# Varying a minibinder against endoribonuclease YbeY

The target is endoribonuclease YbeY from the Parcubacteria group.

Target sequence: MLEINNLTTTKIDENFLKEIAKIVLKGEKKEGNISLAFIGPNRMRKLNKKYRGKNRVTDVLAFEEKGLTLQPWSQELQKVQGLGEIVICLREVKKNSKRLNEPFEKELARVFLHGILHLLGYDHEKSEEESEKMKEKEEKYLKGIVKLGNE

Starting binder sequence: DESEIFMDALRAQRLASQLEQLIERFNLSDEALRFYEENKRKAEKSKYPYKYYKKAYDKIQRELAQ

Backbone model:
């Protein structure tokens, strides 16, 4: 389940984002609940400073769920577990898409699925091997997203 | 702290959605009520918006009365 909170004036395609989450979670053989928020640069900078020690705007932050798990009731109950929160600054996504000469929707998809992989425990800053593994998964899942076509 | 309040609100909203799924998918059970009570206490100790939990709790109570 994906909950979306758009705190910006930019219109977004929520079904597109729900499809991305579905593809990634299915591919990782995971289930659970994600909260996604789109925020402005000032709020992103404050969050990045408070939780990452960096006083600058970034495109995405992921906050893994800790301590609020459904304990061992059944496999069905684990399907409703919480995975965490993702916050995205759309202005940074747009800026990055222009710098990379990529469509905005493709960059948004990449940033969001990158956040999901973090919620699932991948950490590209841990090693060069882990970074390459994340990149491979990102490319794999991007190819599976119909709205971006098979371009 | 404004950042903490914001993140607590996002978490509270997700937890309420998880509780609603427990009710809808599994018919209200002791597990759903236990989940709600534990997360309600955490919300009351933080500056969580309690209203998200109250909506889910009231839905559970109505379904138990049926």
């Amino acid at each position: 389940m994906l909950e979306i909170n758009n705190l910006t004036t930019t219109k977004i395609d929520e079904n597109f984002l729900k499809e991305i989450a579905k593809i990634v979670l299915k591919g990782e053989k995971k289930e659970g609940n994600i909260s996604l928020a789109f925020i402005g640069p000032n709020r992103m900078r404050k969050l990045n400073k408070k939780y990452r020690g960096k006083n600058r705007v970034t495109d995405v932050l992921a906050f893994e769920e800790k301590g609020l798990t459904l304990q061992p009731w059944s496999q069905e109950l684990q399907k409703v577990q919480g995975l965490g929160e993702i916050v995205i600054c759309l202005r940074e996504v747009k800026k990055n898409s222009k710098r990379l000469n990529e469509p905005f929707e493709k960059e948004l998809a990449r940033v969001f699925l990158h956040g999901i992989l973090h919620l699932l425990g991948y950490d590209h800053e841990k090693s060069e091997e882990e970074s390459e593994k994340m990149k491979e998964k990102e490319e794999k899942y991007l190819k599976g997203i119909v709205k971006l076509g098979n371009e | 702290d404004e950042s903490e309040i914001f993140m607590d609100a996002l978490r509270a909203q997700r937890l309420a959605s998880q509780l609603e799924q427990l009710i809808e998918r599994f018919n209200l059970s002791d597990e759903a009520l236990r989940f709600y009570e534990e997360n309600k206490r955490k919300a009351e100790k933080s500056k969580y918006p309690y209203k998200y939990y109250k909506k889910a709790y009231d839905k559970i109570q109505r379904e138990l009365a049926q």

Every structure and binding effect here is computed, not measured.

## Mutant 1

The binder takes three substitutions: R to W at position 14, E to T at position 31 and A to I at position 32. R14, in helix 1, forms salt bridges with target E65 and E85. In helix 2, E31 touches target L77 and A32 has no stable partner.

Predicted binding is about level, so the start remains the running best. The pose shifts, neither helix 2 position holds a contact, and W14 lies against target N33, S35, G82, G84 and E85. Its broad ring may compensate for the lost salt bridges.

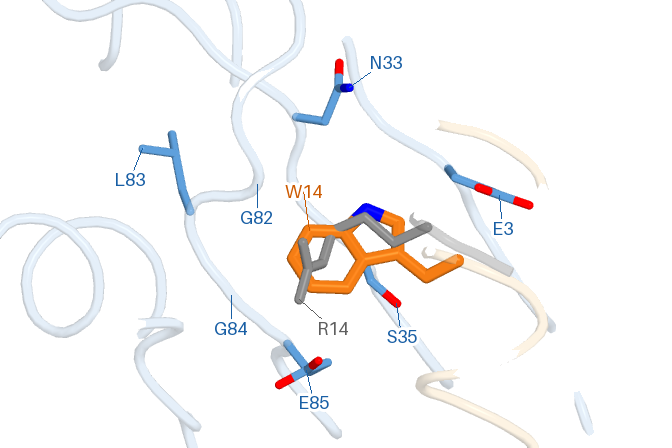
R to W at position 14 near target N33, S35 and E85, with the old side chain gray, the new orange and target residues blue. In every panel, a dashed line is a polar contact in that particular model; some don't hold up in repeat predictions, and the text doesn't count them.

## Mutant 2

M to W at position 7 replaces a helix 1 side chain nestled among target L47, Y51, F63 and E85.

This is a far poorer predicted binder, with no reliable placement on the target. The largely hydrophobic patch probably accommodates flexible methionine but not a rigid double ring.

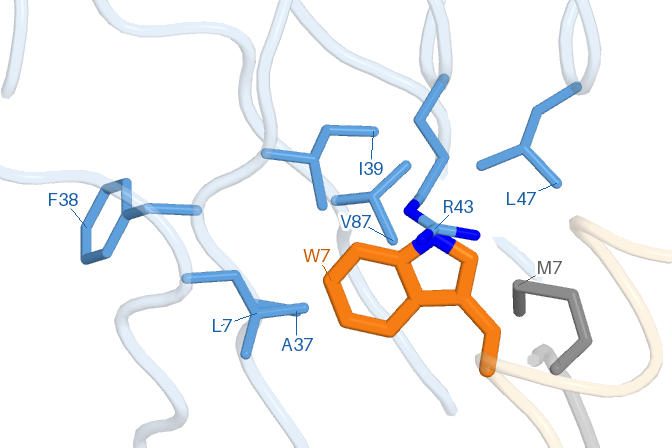
W replacing M at position 7, overlaid on the earlier pose near target I39, L47 and V87.

## Mutant 3

E to S at position 31 shortens the helix 2 residue that touches target L77.

The mutant is a far better predicted binder and becomes the running best. S31 makes no lasting contact, while binder E4 gains a salt bridge to target K50 and binder L10 reaches target E85. Removing a charge beside leucine might help, but the contacts do not clearly explain so large a gain.

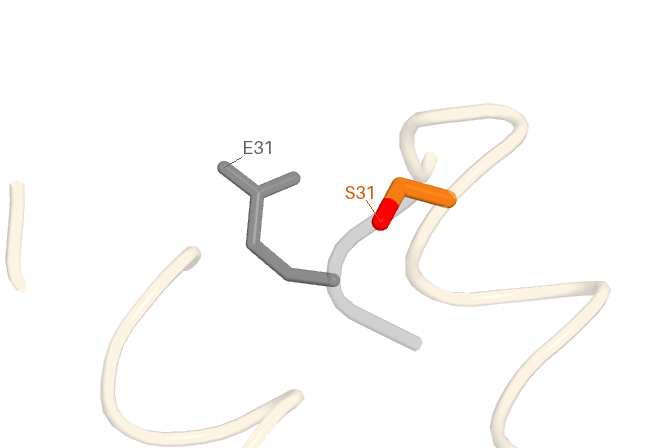
E to S at position 31, with the old binder overlaid on the new pose and no target residue near enough to draw.

## Mutant 4

S to R at position 3 enlarges a helix 1 residue that only grazes target K46, L47, K50 and Y51.

A far poorer predicted binder results. R3 presses against target K46, L47 and K50, and binder D1 loses its packing on K50. Repulsion between the arginine and nearby K50 is the likely cause.

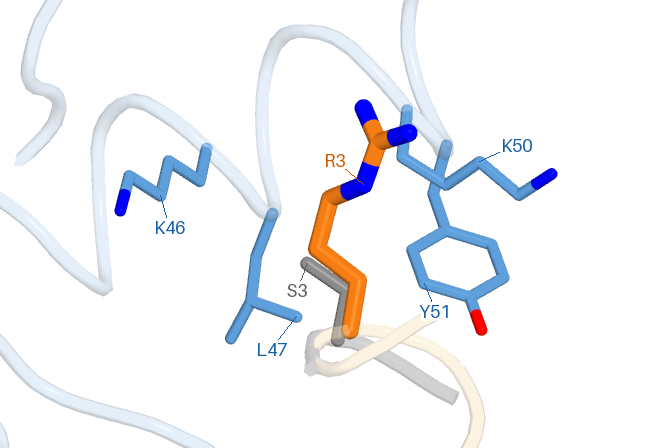
S to R at position 3 beside target K46, L47 and K50.

## Mutant 5

This mutant combines F to I at position 6, R to M at position 25 and Y to A at position 50. In helix 1, F6 covers target L7, I39, R43 and L47, and R25 pairs with target E76 near K79. Y50, in helix 3, brushes target E65.

Predicted binding hardly moves, and the running best stands. I6 retains only target R43, M25 rests on target E76, and A50 has no partner. A new salt bridge from binder E2 to target R43 may offset the losses.

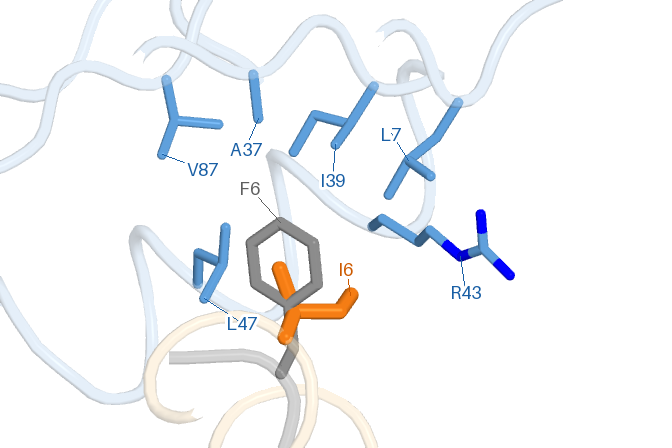
F to I at position 6 among target L7, I39, R43 and L47.

## Mutant 6

The substitutions are S to A at position 3, R to K at position 11 and S to E at position 31. S3 skims the target's K46 and K50, R11 in helix 1 bridges to target E85, and S31 has no regular contact.

The result is a comparable predicted binder and is not kept. A3 meets target K50, while K11 touches target E85 without a salt bridge. The restored E31 makes no stable contact, so the earlier benefit of serine may depend on context.

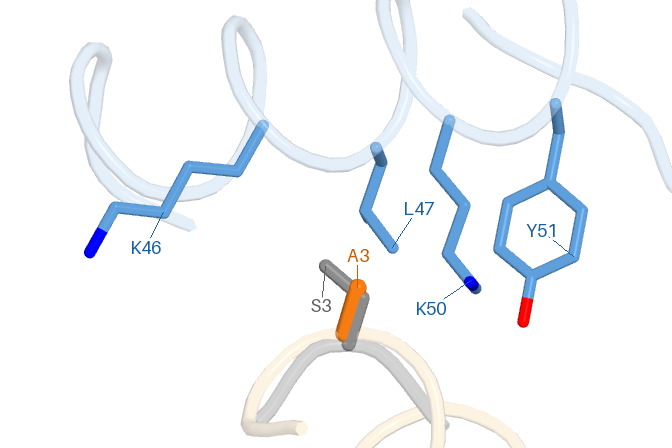
S to A at position 3 near target K46 and K50.

## Mutant 7

Helix 1 receives E to W at position 2, Q to N at position 13 and L to F at position 22. E2 pairs with target K46, Q13 hydrogen-bonds to target N5, and L22 sits on target V80.

Together they make a poorer predicted binder. W2 lies on target R43 and L47, N13 keeps the hydrogen bond, and F22 touches target L77 and V80. Binder F6 loses target R43. Either new ring could crowd the interface, but their effects cannot be separated.

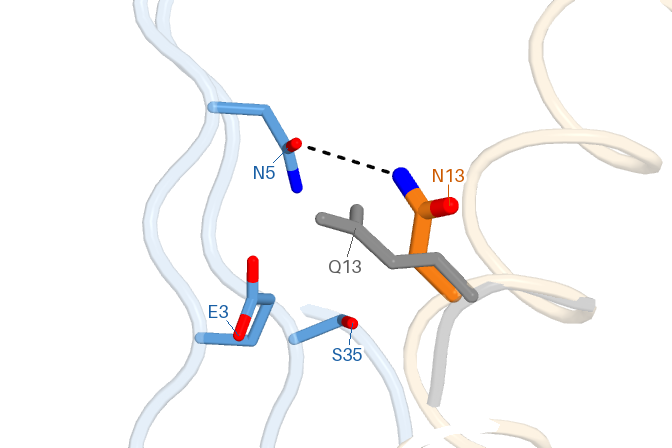
Q to N at position 13 with target E3, N5 and S35.

## Mutant 8

Here D to Y at position 1 joins L to K at position 22 and R to Y at position 25. The terminal D1 forms a salt bridge with target K50, R25 forms one with target E76, and L22 contacts target V80.

The mutant is a far poorer predicted binder, and its pose is uncertain. Removing two charge pairs while placing lysine by a hydrophobic valine plausibly accounts for this.

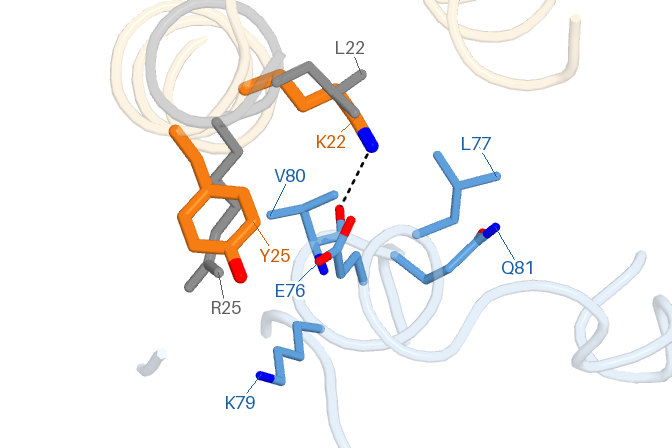
R to Y at position 25 and L to K at position 22 near target E76, K79 and V80.

## Mutant 9

Three substitutions fall in helix 1: E to Y at position 2, L to T at position 10 and S to H at position 17. E2 bridges to target K46, L10 covers target S35, A37 and E85, and S17 hydrogen-bonds to target E3.

This combination gives a far poorer predicted binder. Y2 scarcely reaches target R43, T10 holds only target E85, and H17 preserves the hydrogen bond. Binder Q13 loses its bond to target N5. Thinner packing around position 10 may contribute, though no substitution is tested alone.

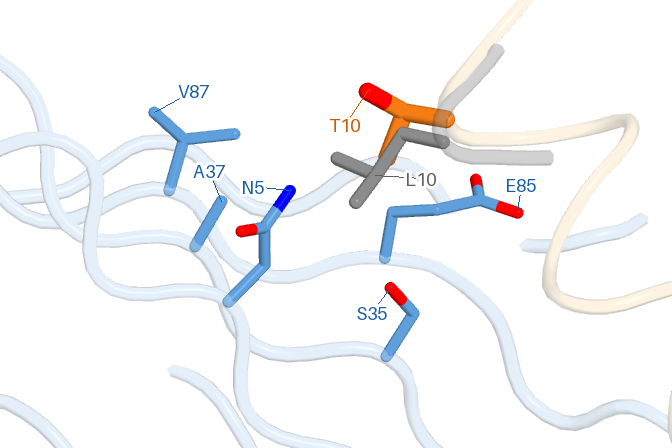
L to T at position 10 facing target S35, A37 and E85.

## Mutant 10

Q to V at position 61 alters a helix 3 residue in marginal contact with target Q71 and L77.

Predicted binding is essentially unchanged, and the running best stays. V61 meets target W73, a reasonable hydrophobic pairing that seems insufficient by itself.

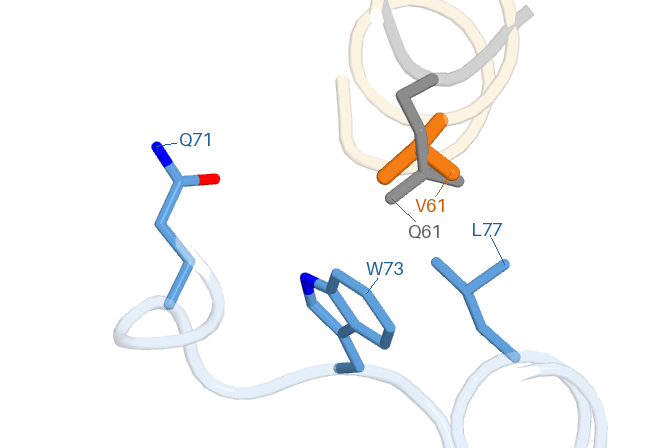
Q to V at position 61 near target Q71, W73 and L77.

## Mutant 11

S to A at position 17 removes the hydroxyl that bonds to target E3.

The mutant is a similar predicted binder and is set aside. A17 still rests against that glutamate, suggesting that the hydrogen bond adds little.

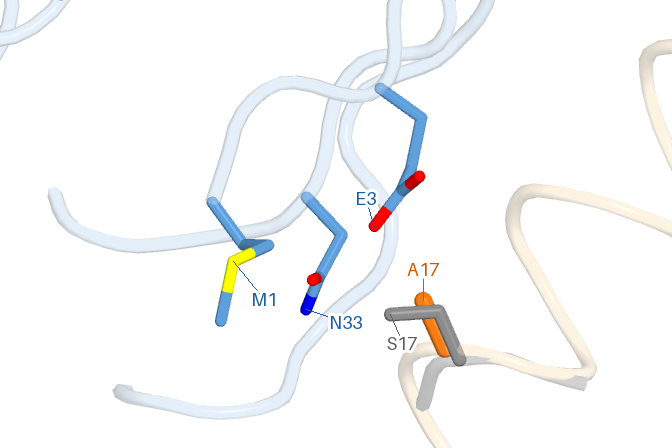
S to A at position 17 beside target M1, E3 and N33.

## Mutant 12

This mutant carries S to I at position 3, E to Q at position 4 and R to V at position 14. S3 lies near target K50, and E4 pairs with that lysine. R14 spreads across target N33, I34, S35, G82 and G84 while bridging to E65 and E85.

It is a poorer predicted binder. I3 gains packing on target K46, L47 and K50, but Q4 only brushes K50 and V14 reaches just target S35 and E85. Lost charge pairs and reduced reach probably outweigh the gain.

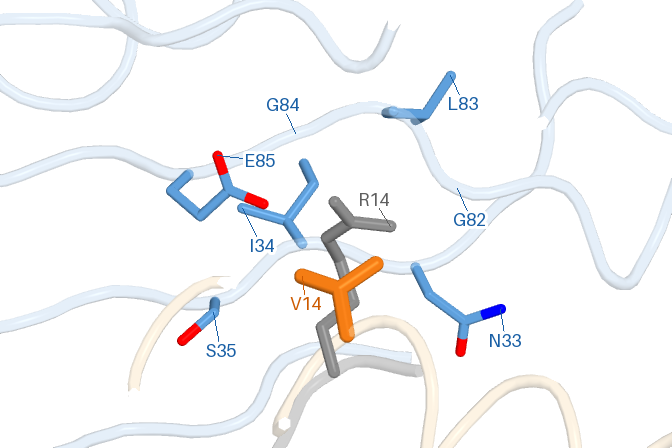
R to V at position 14 among target N33, S35 and E85.

## Mutant 13

A to R at position 65 lengthens a helix 3 residue that lightly touches target W73.

Predicted binding stays about the same, so alanine is retained. R65 lies against the tryptophan, but a flexible contact near the binder's end may be worth little.

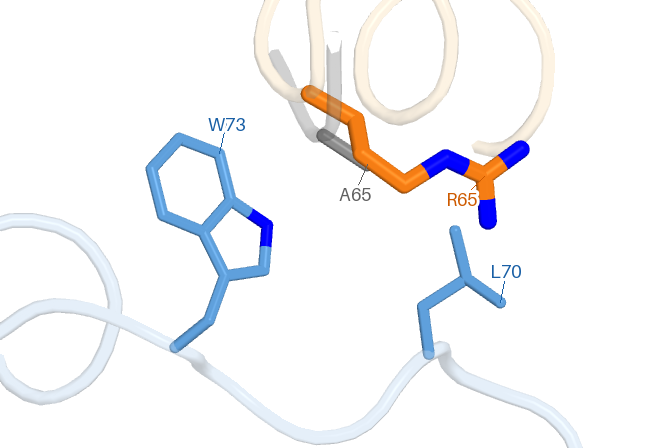
A to R at position 65 with target L70 and W73.

## Mutant 14

S to E at position 3 comes with Y to A at position 50 and Q to V at position 61. All three old residues make only glancing contacts: S3 around target K46 and K50, Y50 with target E65, and Q61 with target Q71 and L77.

This is a better predicted binder, and all three substitutions enter the running best. Binder E3 settles against target K46, L47 and K50, V61 meets target W73, and A50 has no partner. Binder K54 gains a salt bridge to target E65 and binder Y57 bonds to the backbone of target V80, although binder E2 and R11 each lose a salt bridge.

Glutamate plausibly suits the lysine-rich patch where arginine fared badly. The other two substitutions appeared earlier in neutral mutants, but the gain may need the combination.

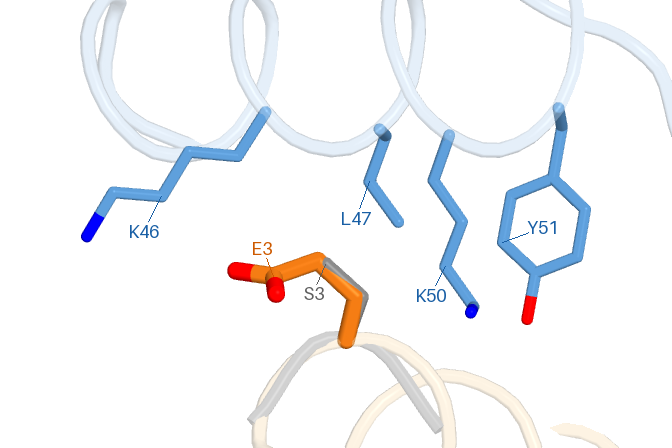
S to E at position 3 against target K46, L47 and K50.

## Mutant 15

L to Y at position 22 changes the residue resting on target V80.

Against the new running best, it is a far poorer predicted binder. Y22 touches target L77 as well as V80, but the bonds just gained by binder K54 and Y57 disappear. The larger ring probably disturbs the neighboring fit, consistent with the mutant containing F22.

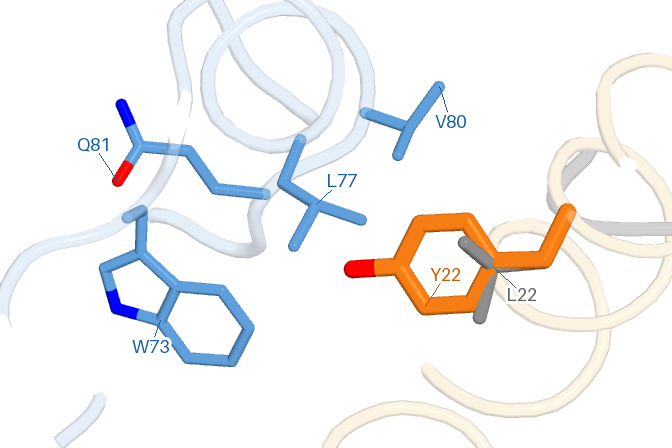
L to Y at position 22 near target W73, L77 and V80.

## Mutant 16

F to Q at position 26 replaces a loop residue lying on target E76 and L77.

An equivalent predicted binder results, and phenylalanine stays. Q26 only skims target E76, which suggests that the ring's packing is dispensable.

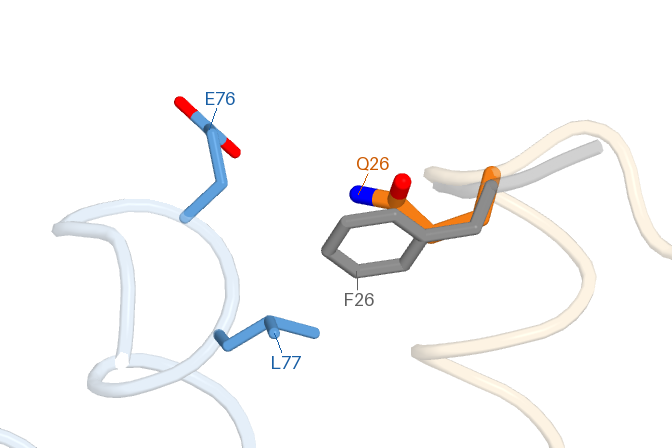
F to Q at position 26 beside target E76 and L77.

## Mutant 17

R to S at position 14 shortens the side chain that spans target N33, I34, S35 and G84 and pairs with E65 and E85.

The mutant is a poorer predicted binder. S14 hardly reaches target E3 and S35, and binder Q18 trades its backbone bond at target V80 for one at G82. Since the mutant with tryptophan held level and those with valine or serine did not, size may matter here alongside charge.

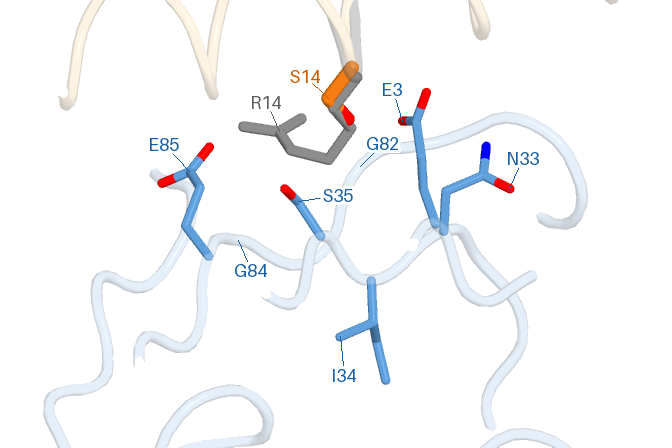
R to S at position 14 among target N33, S35 and E85.

## The best design and what the target favors

Mutant 14 is the best overall and a far better predicted binder than the start. It carries S to E at position 3, E to S at position 31, Y to A at position 50 and Q to V at position 61.

Final binder sequence: DEEEIFMDALRAQRLASQLEQLIERFNLSDSALRFYEENKRKAEKSKYPAKYYKKAYDKIVRELAQ

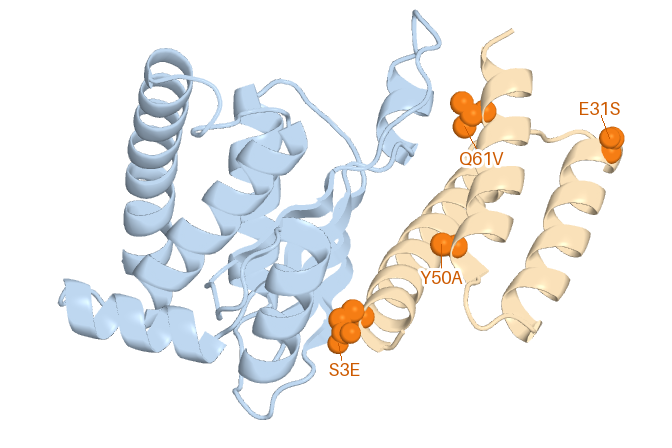
The final complex, with the target pale blue, the binder pale orange and side chains that differ from the start as orange spheres.

The predictions favor an interface carried by binder helix 1. Single substitutions support flexible M7 in the patch around target L47 and F63, long R14 reaching target E65 and E85, and aliphatic L22 on target V80. Combined substitutions suggest keeping hydrophobic L10 over target A37 and acidic residues at positions 1, 3 and 4 near target K50. Beyond that helix, small S31 is favored for unclear reasons, while binder K54, Y57 and V61 add modelled contacts. Positions 17, 26 and 65 tolerate the substitutions tried alone.

The predictions argue against positive charge at position 3, bulky rings at positions 7 and 22, and short side chains at position 14, even where the new residue touches more of the target than the old one, as R3 and Y22 do.